# A minibinder against maleate isomerase

The target is maleate isomerase from Pseudomonadota.

Target sequence: MSRRIPNYGTRARIGVLLPSGNMAAEPELLAMMPYGVACCTTRLPLAGSSKDELLGMTVQVEVAGQLLKDVRPDLLVFHCTAVSTWDSQTDVQLSERVQAATGIRTTTTATALIQALQRFEAKKIVLLTPYIDEINDREVQFLRHHGKDVLVCKGLGLRGPHEMFAVDPRAWVELALQSRHPDAEAYLISCTAIRTLEVIEQLEQKLQRPVLTSNQTMAWHALRLAGIREAVAGAGQLLLNSAT

Starting binder sequence: MSNKVEYWLKGTFKENGSTYLYPFSGPLDEETKASIRRQIEDYKDEVTDFILYRNEDKSEIPLEEV

Modelled complex:
């Protein structure tokens, strides 16, 4: 039997600011990291999906970033879809606050999503989420601000990360197929707290379009910012196309 | 109009007590009931204490009706 070789960060180390109840992002990011790329996480309090809870997650981002600075990461990522897509400015404001406090280049989930859509030149999209409609509407407005035409938006109406994590990955396959649109150029399954990695390739085969997820796009985006361009198998077209 | 989630199948993984959760849209017709039965059958060796409930008010739907 071959032994597992841990990713100690010899090529790059990514510091991740993550919602405290999130159980999906760390396993999914780890599965997509090539040899030598490590993720280190610090958690920010987030228990639910109310406005006060979501904005409350941002209160301590500088402190969390400074904790992550101790591991000397090559970049920091604020990794929450709902908060980073809150409006047209929150993603930039969060990245600037953390970079100013730490001196370390910082990006967000929202930034990764837009960069991935731009990579495919995808304007017309289907958006699938675990969220309640209030949060979906904010993400739709964020995407429209960036010139995306959201043809279909469907959410599961969930409010907390434990319910979101509990959704069987096959449910995302069924939801995406039910939401197929002939004009769609990409499908976005959006949230860092859901289990989607294992269904990306199956869905791309069935839909014949790129499938983008919050964890997958962040892995891709972070690798490119760290200068790592090798293809990563098993996570869909985005990670197979190593250019740029 | 997209279909909203109308029903949830919930259960408990036997090994560690974590939650299994699966959504269903549309009315509780024979097609939906067959889909619910398939999900239960696919997971019965791993998951126990299956409960089907209505998303709107969380009221339980007896599995014998499925």
């Amino acid at each position: 039997m071959s032994r597992r070789i841990p990713n100690y960060g010899t090529r790059a180390r990514i510091g991740v600011l993550l919602p405290s109840g999130n159980m999906a992002a760390e396993p999914e990011l780890l599965a997509m990291m090539p040899y030598g790329v490590a993720c280190c996480t610090t958690r920010l309090p987030l228990a639910g999906s109310s406005k006060d809870e979501l904005l409350g997650m941002t209160v301590q981002v500088e402190v969390a970033g400074q904790l992550l600075k101790d591991v000397r990461p090559d970049l920091l990522v604020f990794h929450c879809t709902a908060v980073s897509t809150w409006d047209s400015q929150t993603d930039v404001q969060l990245s600037e606050r953390v970079q100013a406090a730490t001196g370390i280049r910082t990006t967000t989930t929202a930034t990764a999503l837009i960069q991935a859509l731009q990579r495919f030149e995808a304007k017309k999209i289907v958006l699938l989420t675990p969220y309640i409609d209030e949060i979906n509407d904010r993400e739709v407005q964020f995407l429209r601000h960036h010139g995306k035409d959201v043809l279909v938006c469907k959410g599961l109406g969930l409010r907390g990360p434990h319910e979101m994590f509990a959704v069987d990955p096959r449910a995302w396959v069924e939801l995406a197929l039910q939401s197929r649109h002939p004009d769609a150029e990409a499908y976005l399954i959006s949230c860092t707290a859901i289990r989607t990695l294992e269904v990306i390739e199956q869905l791309e085969q069935k839909l014949q379009r790129p499938v983008l997820t919050s964890n997958q796009t962040m892995a891709w985006h972070a690798l490119r910012l760290a200068g790592i361009r090798e293809a990563v198998a098993g996570a869909g077209q985005l990670l197979l196309n190593s250019a740029t | 109009m997209s279909n909203k989630v109308e029903y949830w199948l919930k259960g408990t993984f036997k090994e560690n007590g974590s939650t299994y959760l699966y959504p269903f849209s549309g009315p509780l017709d024979e097609e939906t009931k067959a889909s619910i039965r398939r999900q239960i059958e696919d997971y019965k060796d791993e998951v126990t204490d299956f409960i089907l409930y209505r998303n709107e008010d969380k009221s339980e739907i007896p599995l014998e009706e499925v």

Every structure and every effect on binding described here is predicted by computation, not measured.

## The second strand and the N-terminus

The first step makes Tyr22Trp in the starting design, which serves as the template until a variant surpasses it. Tyr22, on the binder's second strand, rests against target Asp168, Arg170 and Ala171 and hydrogen-bonds to Glu174. Given Tyr22Trp, the model would expect diminished binding. The variant cannot be placed reliably on the target, perhaps because an indole is too large for this site, and Tyr22 stays.

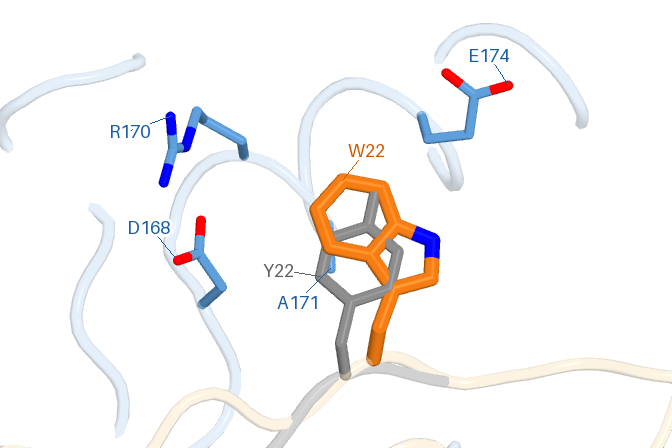
Tyr22Trp, with the old side chain in gray, the new one in orange, and target Asp168, Arg170, Ala171 and Glu174 in blue. In every panel, a dashed line is a polar contact in that particular model; the text counts only contacts that most of the models share.

Ser2Asp alters a residue in the binder's N-terminal loop that has no lasting contact with the target. I'd call Ser2Asp neutral for predicted binding. Asp2 is equally unengaged, which probably explains the result. Elsewhere, binder Lys4 gains a salt bridge to target Asp133, and binder Leu21 loses touch with target Val167. The template is unchanged.

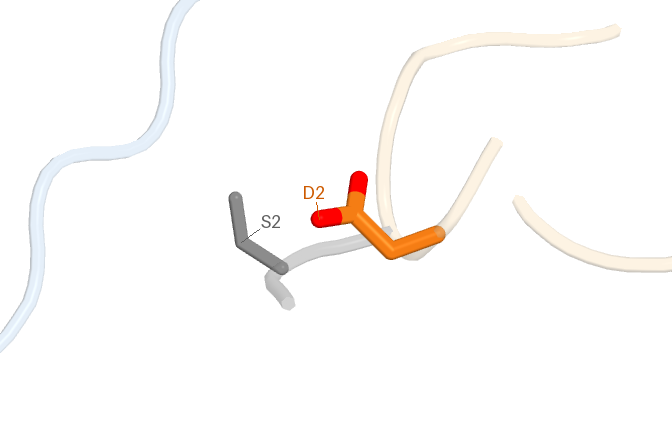
Ser2Asp, with the old binder superimposed on the new pose and no target residue near enough to draw.

Tyr20Pro replaces a second-strand ring that lies against target Asp168. This mutation is predicted to leave the binder far less able to bind the target, and no dependable model of the complex emerges. Proline removes the aromatic surface and fits poorly in a strand, so it may also disturb the backbone hydrogen bonds from neighboring Leu21 to target Ala166 and Asp168. It is discarded.

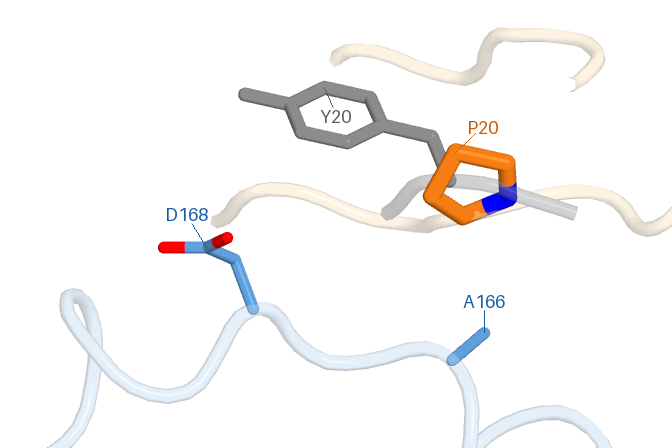
Tyr20Pro, with the variant superimposed on the earlier pose beside target Ala166 and Asp168.

Tyr20Trp exchanges the same ring, next to target Asp168, for a larger one. Against the target, this variant is predicted to perform better than the template. Trp20 preserves the packing on Asp168 and adds a hydrogen bond to it, a plausible source of the gain, since indole offers both a broad face and an NH donor. The Lys4 salt bridge appears and the Leu21 contact with Val167 lapses, but both changes also accompany the neutral Ser2Asp. Trp20 joins the template.

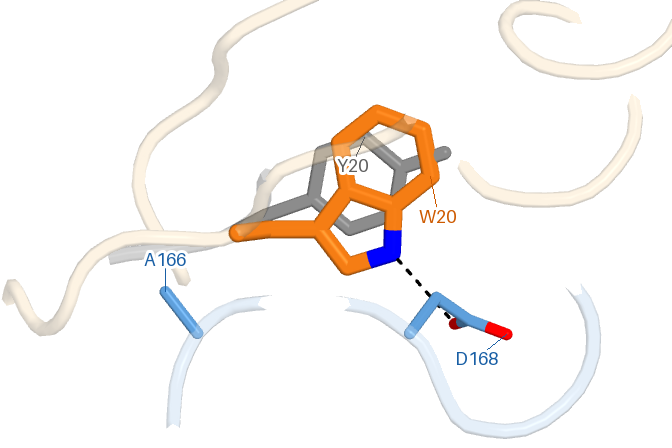
Tyr20Trp beside target Ala166 and Asp168.

## Around target Leu156 and Val167

Val5Leu+Trp8Gln changes two binder residues on one nonpolar patch. Val5 touches target Leu156, while Trp8, on the first strand, covers Leu156, Leu158 and Val167. Of the template and this variant, the better predicted binder is the template, by a wide margin. The variant's placement is uncertain. A polar glutamine is probably a poor cover for the patch, though Leu5 may share the blame, and neither mutation is kept.

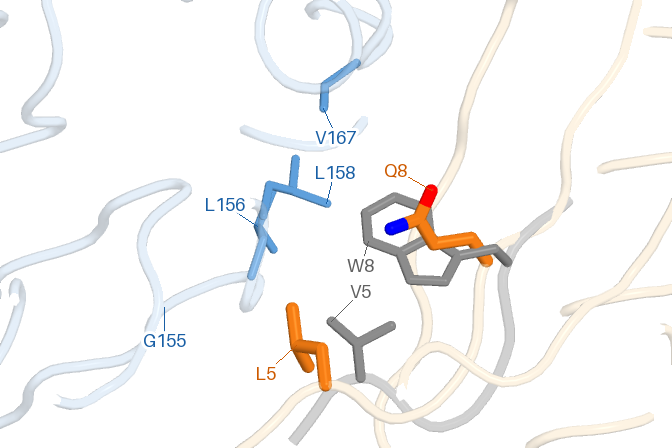
Val5Leu+Trp8Gln with target Gly155, Leu156, Leu158 and Val167.

The next step is Leu21Tyr+Ser25Tyr. Besides making its backbone hydrogen bonds, binder Leu21 contacts target Glu163 and Ala166; Ser25, in a binder loop, only grazes target Gln178. With both tyrosines in place, the binder appears in the model to underperform the template. Yet Tyr21 retains the leucine's contacts and reaches target Val167, while Tyr25 meets target Lys154, Leu156 and Leu175 and hydrogen-bonds to the Gly155 backbone. These contacts do not explain the loss. The pair is dropped.

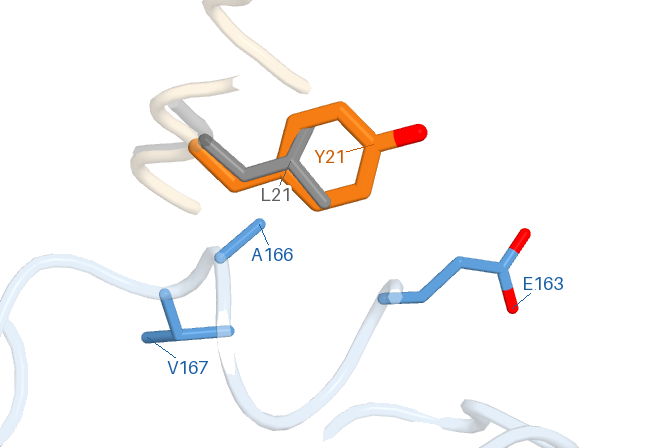
Leu21Tyr with target Glu163, Ala166 and Val167.

Lys4Met removes the binder charge that pairs with target Asp133. Given Lys4Met, the model would expect improved binding. Met4 settles against target Lys154 and Leu175 and forms a backbone hydrogen bond with Gly155. Binder Ser2 gains hydrogen bonds to target Asp133 and Gly155, and binder Leu21 regains target Val167. The loop seems to trade a salt bridge for a closer fit, and Met4 is carried forward.

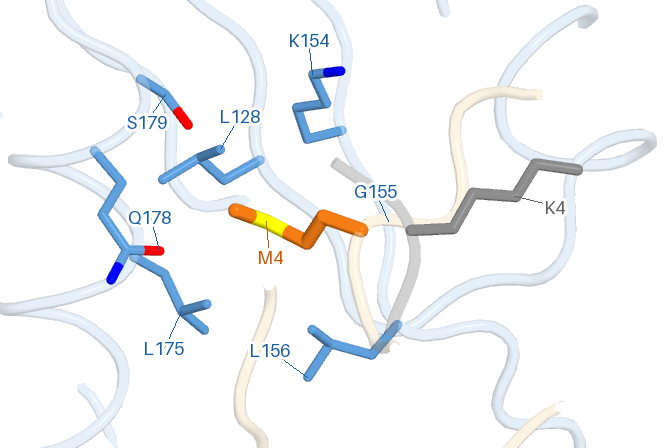
Lys4Met among target residues including Lys154, Gly155, Leu156 and Leu175.

## Around target Asp168 and Arg170

Leu21Phe+Tyr43His alters both the binder's second strand and its helix. Leu21 lies against target Glu163, Ala166 and Val167, while the helical Tyr43 both packs against and hydrogen-bonds to target Asp168 and Arg170. I'd call this pair a heavy loser for predicted binding. Phe21 keeps the same partners, and His43 keeps the hydrogen bonds but loses the packing on Asp168. Binder Tyr22 gains contact with Arg170, and binder Pro23 parts from target Leu175. Such modest shifts hardly account for so large a loss. Both variants with an aromatic residue at position 21 fare worse, hinting at a preference for leucine, but neither isolates it. The template stands.

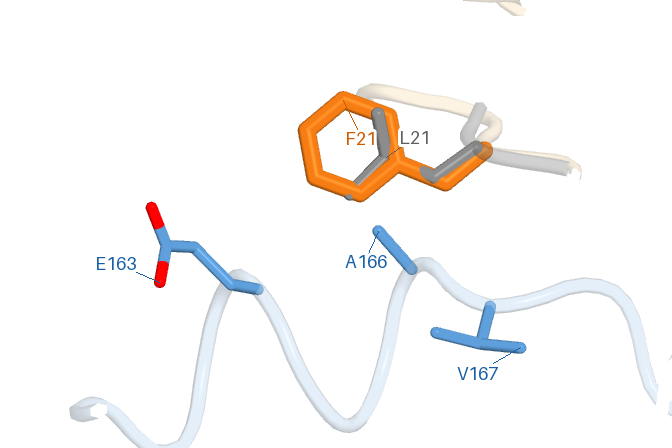
Leu21Phe with target Glu163, Ala166 and Val167.

Ser25Phe+Tyr43Arg replaces a serine now hydrogen-bonded to target Gln178, along with the tyrosine that spans target Asp168 and Arg170. The pair is predicted to leave the binder better able to bind the target. Phe25 lies on target Leu156 and Leu175. Arg43 forms a salt bridge with Asp168, although it also rests against the like-charged Arg170, which binder Tyr22 now touches too. Meanwhile, binder Ser2 loses its hydrogen bonds and Met4 leaves target Lys154. Covering the leucines, pairing with the aspartate, or both could supply the gain, and both mutations enter the template.

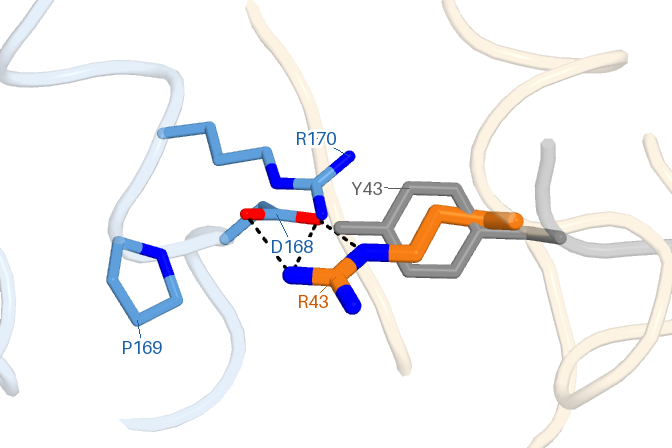
Tyr43Arg with target Asp168, Pro169 and Arg170.

Tyr22His changes the binder ring that sits on target Asp168, Arg170 and Ala171. Against the target, this variant is computed to perform worse than the template. His22 holds on to Ala171 and hydrogen-bonds to target Glu174, but gives up Asp168 and Arg170. Since tryptophan also falls short, the site seems to suit a six-membered ring better than a smaller or larger one. Tyr22 remains.

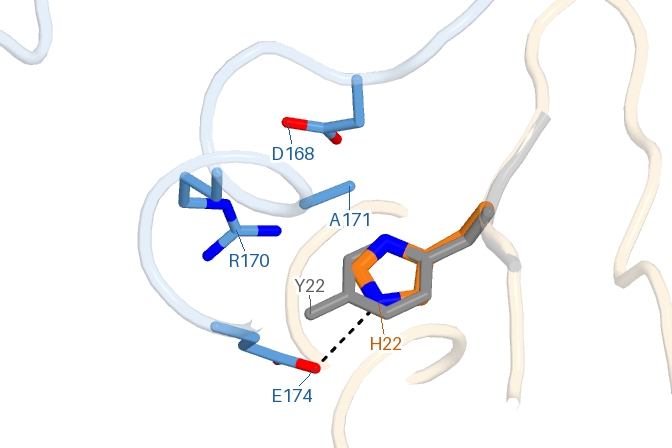
Tyr22His with target Asp168, Arg170, Ala171 and Glu174.

## The binder's loops and the target's charged residues

Met1Ala shortens the binder's first residue, which only brushes target Lys154. Of the template and the Met1Ala variant, neither is predicted to be the better binder. Ala1 makes no persistent contact, and there was probably little to lose. The template keeps Met1.

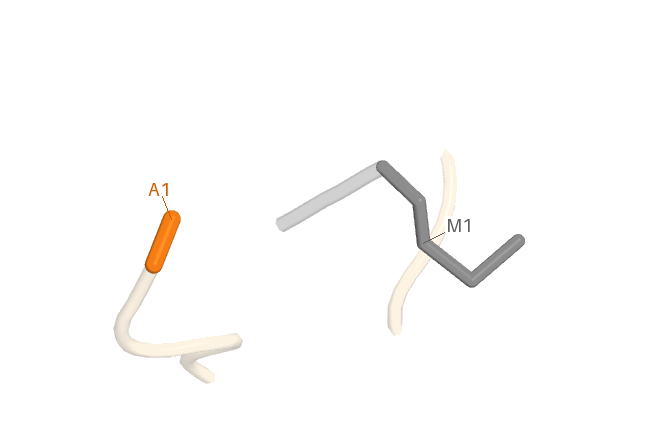
Met1Ala, with the old binder superimposed on the new pose and no target residue within drawing range.

Val5Ser puts a small polar side chain where the binder's valine meets target Leu156. With Val5Ser in place, the binder appears in the model to fall far short of the template. Ser5 merely skims target Gly155 and Leu156. Binder Met1, Asn3 and Met4 pick up contacts with target Lys154, Gly155 and Gly157, respectively, while binder Asp42 loses a salt bridge to target Arg170. The loop's new contacts seem unable to replace nonpolar packing on Leu156, and Val5 is retained.

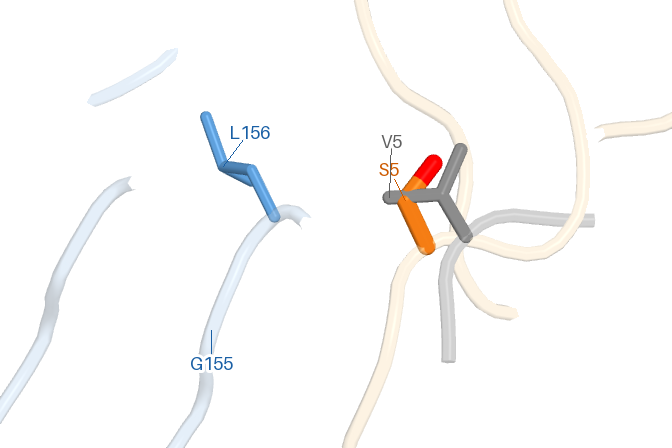
Val5Ser beside target Gly155 and Leu156.

Phe25Ile+Asp42Trp replaces the binder ring on target Leu156 and Leu175 and the helix carboxylate paired with target Arg170. Given these mutations, the model would expect weaker binding. Ile25 makes only glancing contact with target Leu175 and Gln178. Trp42 leans on Arg170 without offering a countercharge, and binder Arg43 no longer packs there. Either the poorer cover of the leucines or the missing salt bridge could be responsible, and neither mutation is adopted.

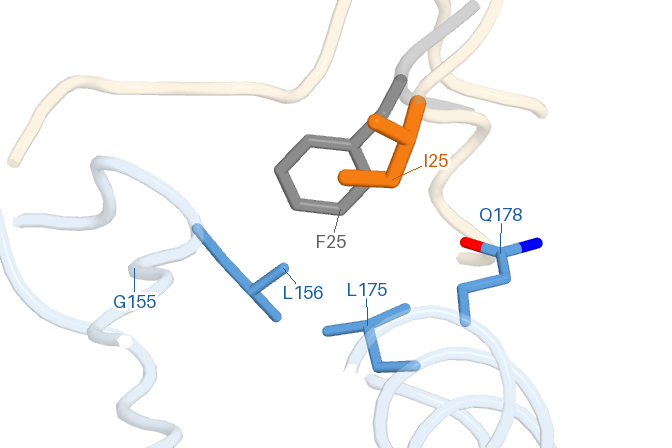
Phe25Ile with target Gly155, Leu156, Leu175 and Gln178.

Tyr22Phe takes the hydroxyl off the ring that contacts target Asp168, Arg170 and Ala171. I'd call Tyr22Phe neutral for modelled binding. Phe22 preserves these contacts and also touches target Glu174, suggesting that the ring matters more here than its ability to hydrogen-bond. The template keeps its tyrosine.

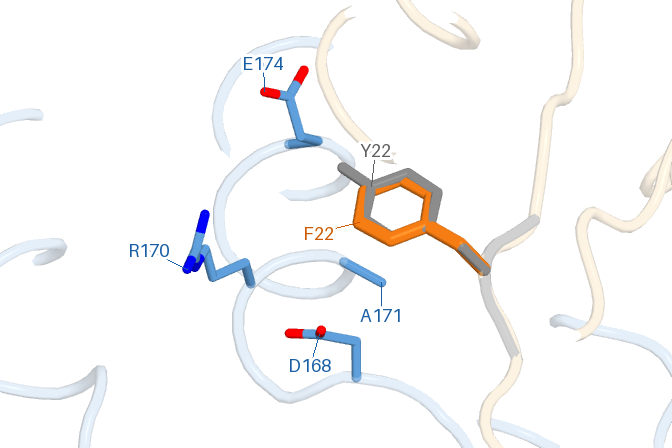
Tyr22Phe with target Asp168, Arg170, Ala171 and Glu174.

Met4Lys+Glu6Gln restores the binder's original lysine and removes a charge from its first strand. In the current template, neither Met4 nor Glu6 is in sustained contact with the target. The pair is expected to leave the binder better able to bind. Lys4 again forms a salt bridge with target Asp133, while Gln6 remains unengaged. Methionine's earlier advantage probably depended on loop contacts that have since lapsed, leaving lysine the more useful residue, though losing the charge of Glu6 may also help. Both mutations pass into the template.

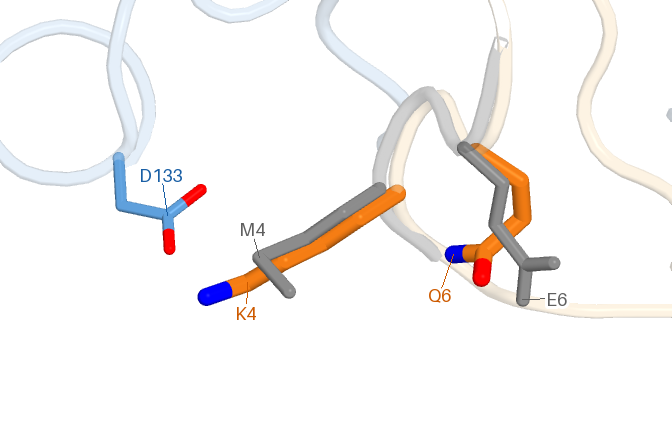
Met4Lys+Glu6Gln with target Asp133.

Asp42Glu lengthens the binder side chain that pairs with target Arg170. Against the target, this variant is predicted to perform on par with the template. Glu42 maintains the salt bridge and adds packing against Arg170, so the charge seems to serve at either length. Asp42 stays.

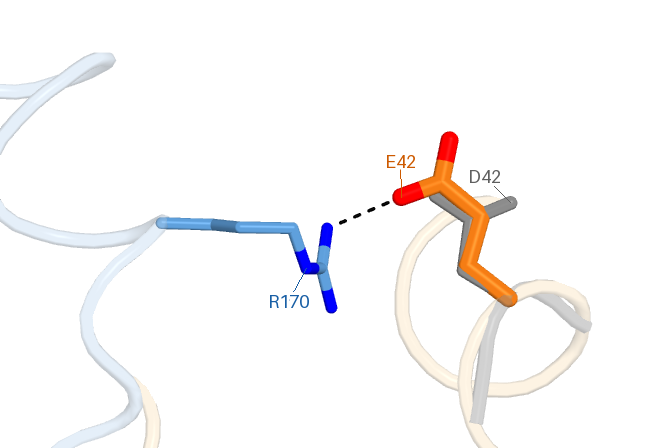
Asp42Glu beside target Arg170.

Phe25Lys substitutes a flexible, charged chain for the binder ring on target Leu156 and Leu175. Of the two designs, the better predicted binder is by far the template. Lys25 makes only faint contact with target Lys154, Gly155, Leu175 and Gln178, and presumably cannot shield the leucines from water as a phenyl ring does. Phe25 is kept.

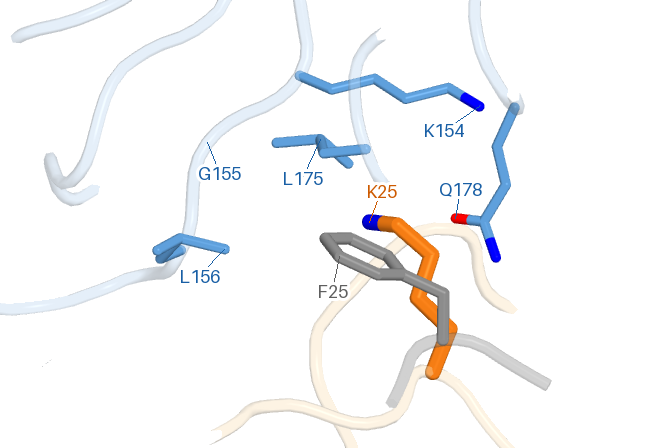
Phe25Lys with target Lys154, Gly155, Leu156, Leu175 and Gln178.

## The whole interface

The best design differs from the start by Glu6Gln+Tyr20Trp+Ser25Phe+Tyr43Arg. It is predicted to bind far better, and its interface is modelled with confidence.

Final binder sequence: MSNKVQYWLKGTFKENGSTWLYPFFGPLDEETKASIRRQIEDRKDEVTDFILYRNEDKSEIPLEEV

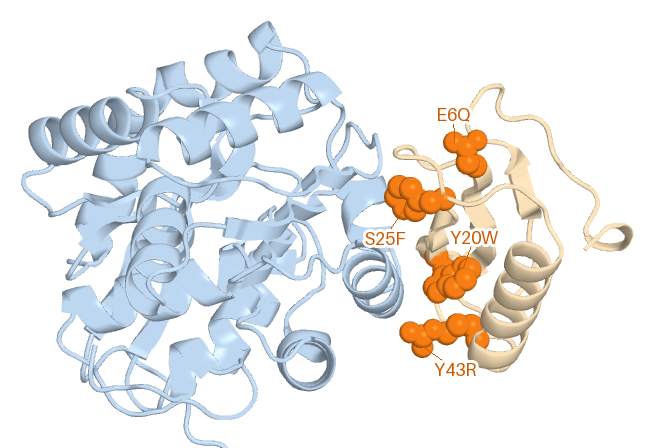
The final complex, with the target in pale blue, the binder in pale orange, and side chains that differ from the start as orange spheres.

The predictions favor a binder that covers the target's nonpolar surface around Leu156. Binder Val5, Trp8, Pro23 and Phe25 all converge on that residue, with Trp8 extending to target Leu158 and Val167, and Phe25 to Leu175. Serine at position 5 and lysine at 25 each carry a large predicted cost.

Along the second strand, the favored arrangement has Leu21 hydrogen-bonded through its backbone to target Ala166 and Asp168, flanked by tryptophan at 20 and tyrosine or phenylalanine at 22. The predictions argue against proline at 20 and histidine or tryptophan at 22. They also caution against aromatic residues at 21 and the removal of Trp8, although that evidence comes only from paired mutations.

Around this core, the favored design pairs charges: aspartate or glutamate at binder position 42 with target Arg170, Arg43 with target Asp168, and Lys4 with target Asp133. The separate worth of these salt bridges is less certain, and the best residue at position 4 seems to depend on how its loop lies. The mutations tried at positions 1 and 2 make little predicted difference.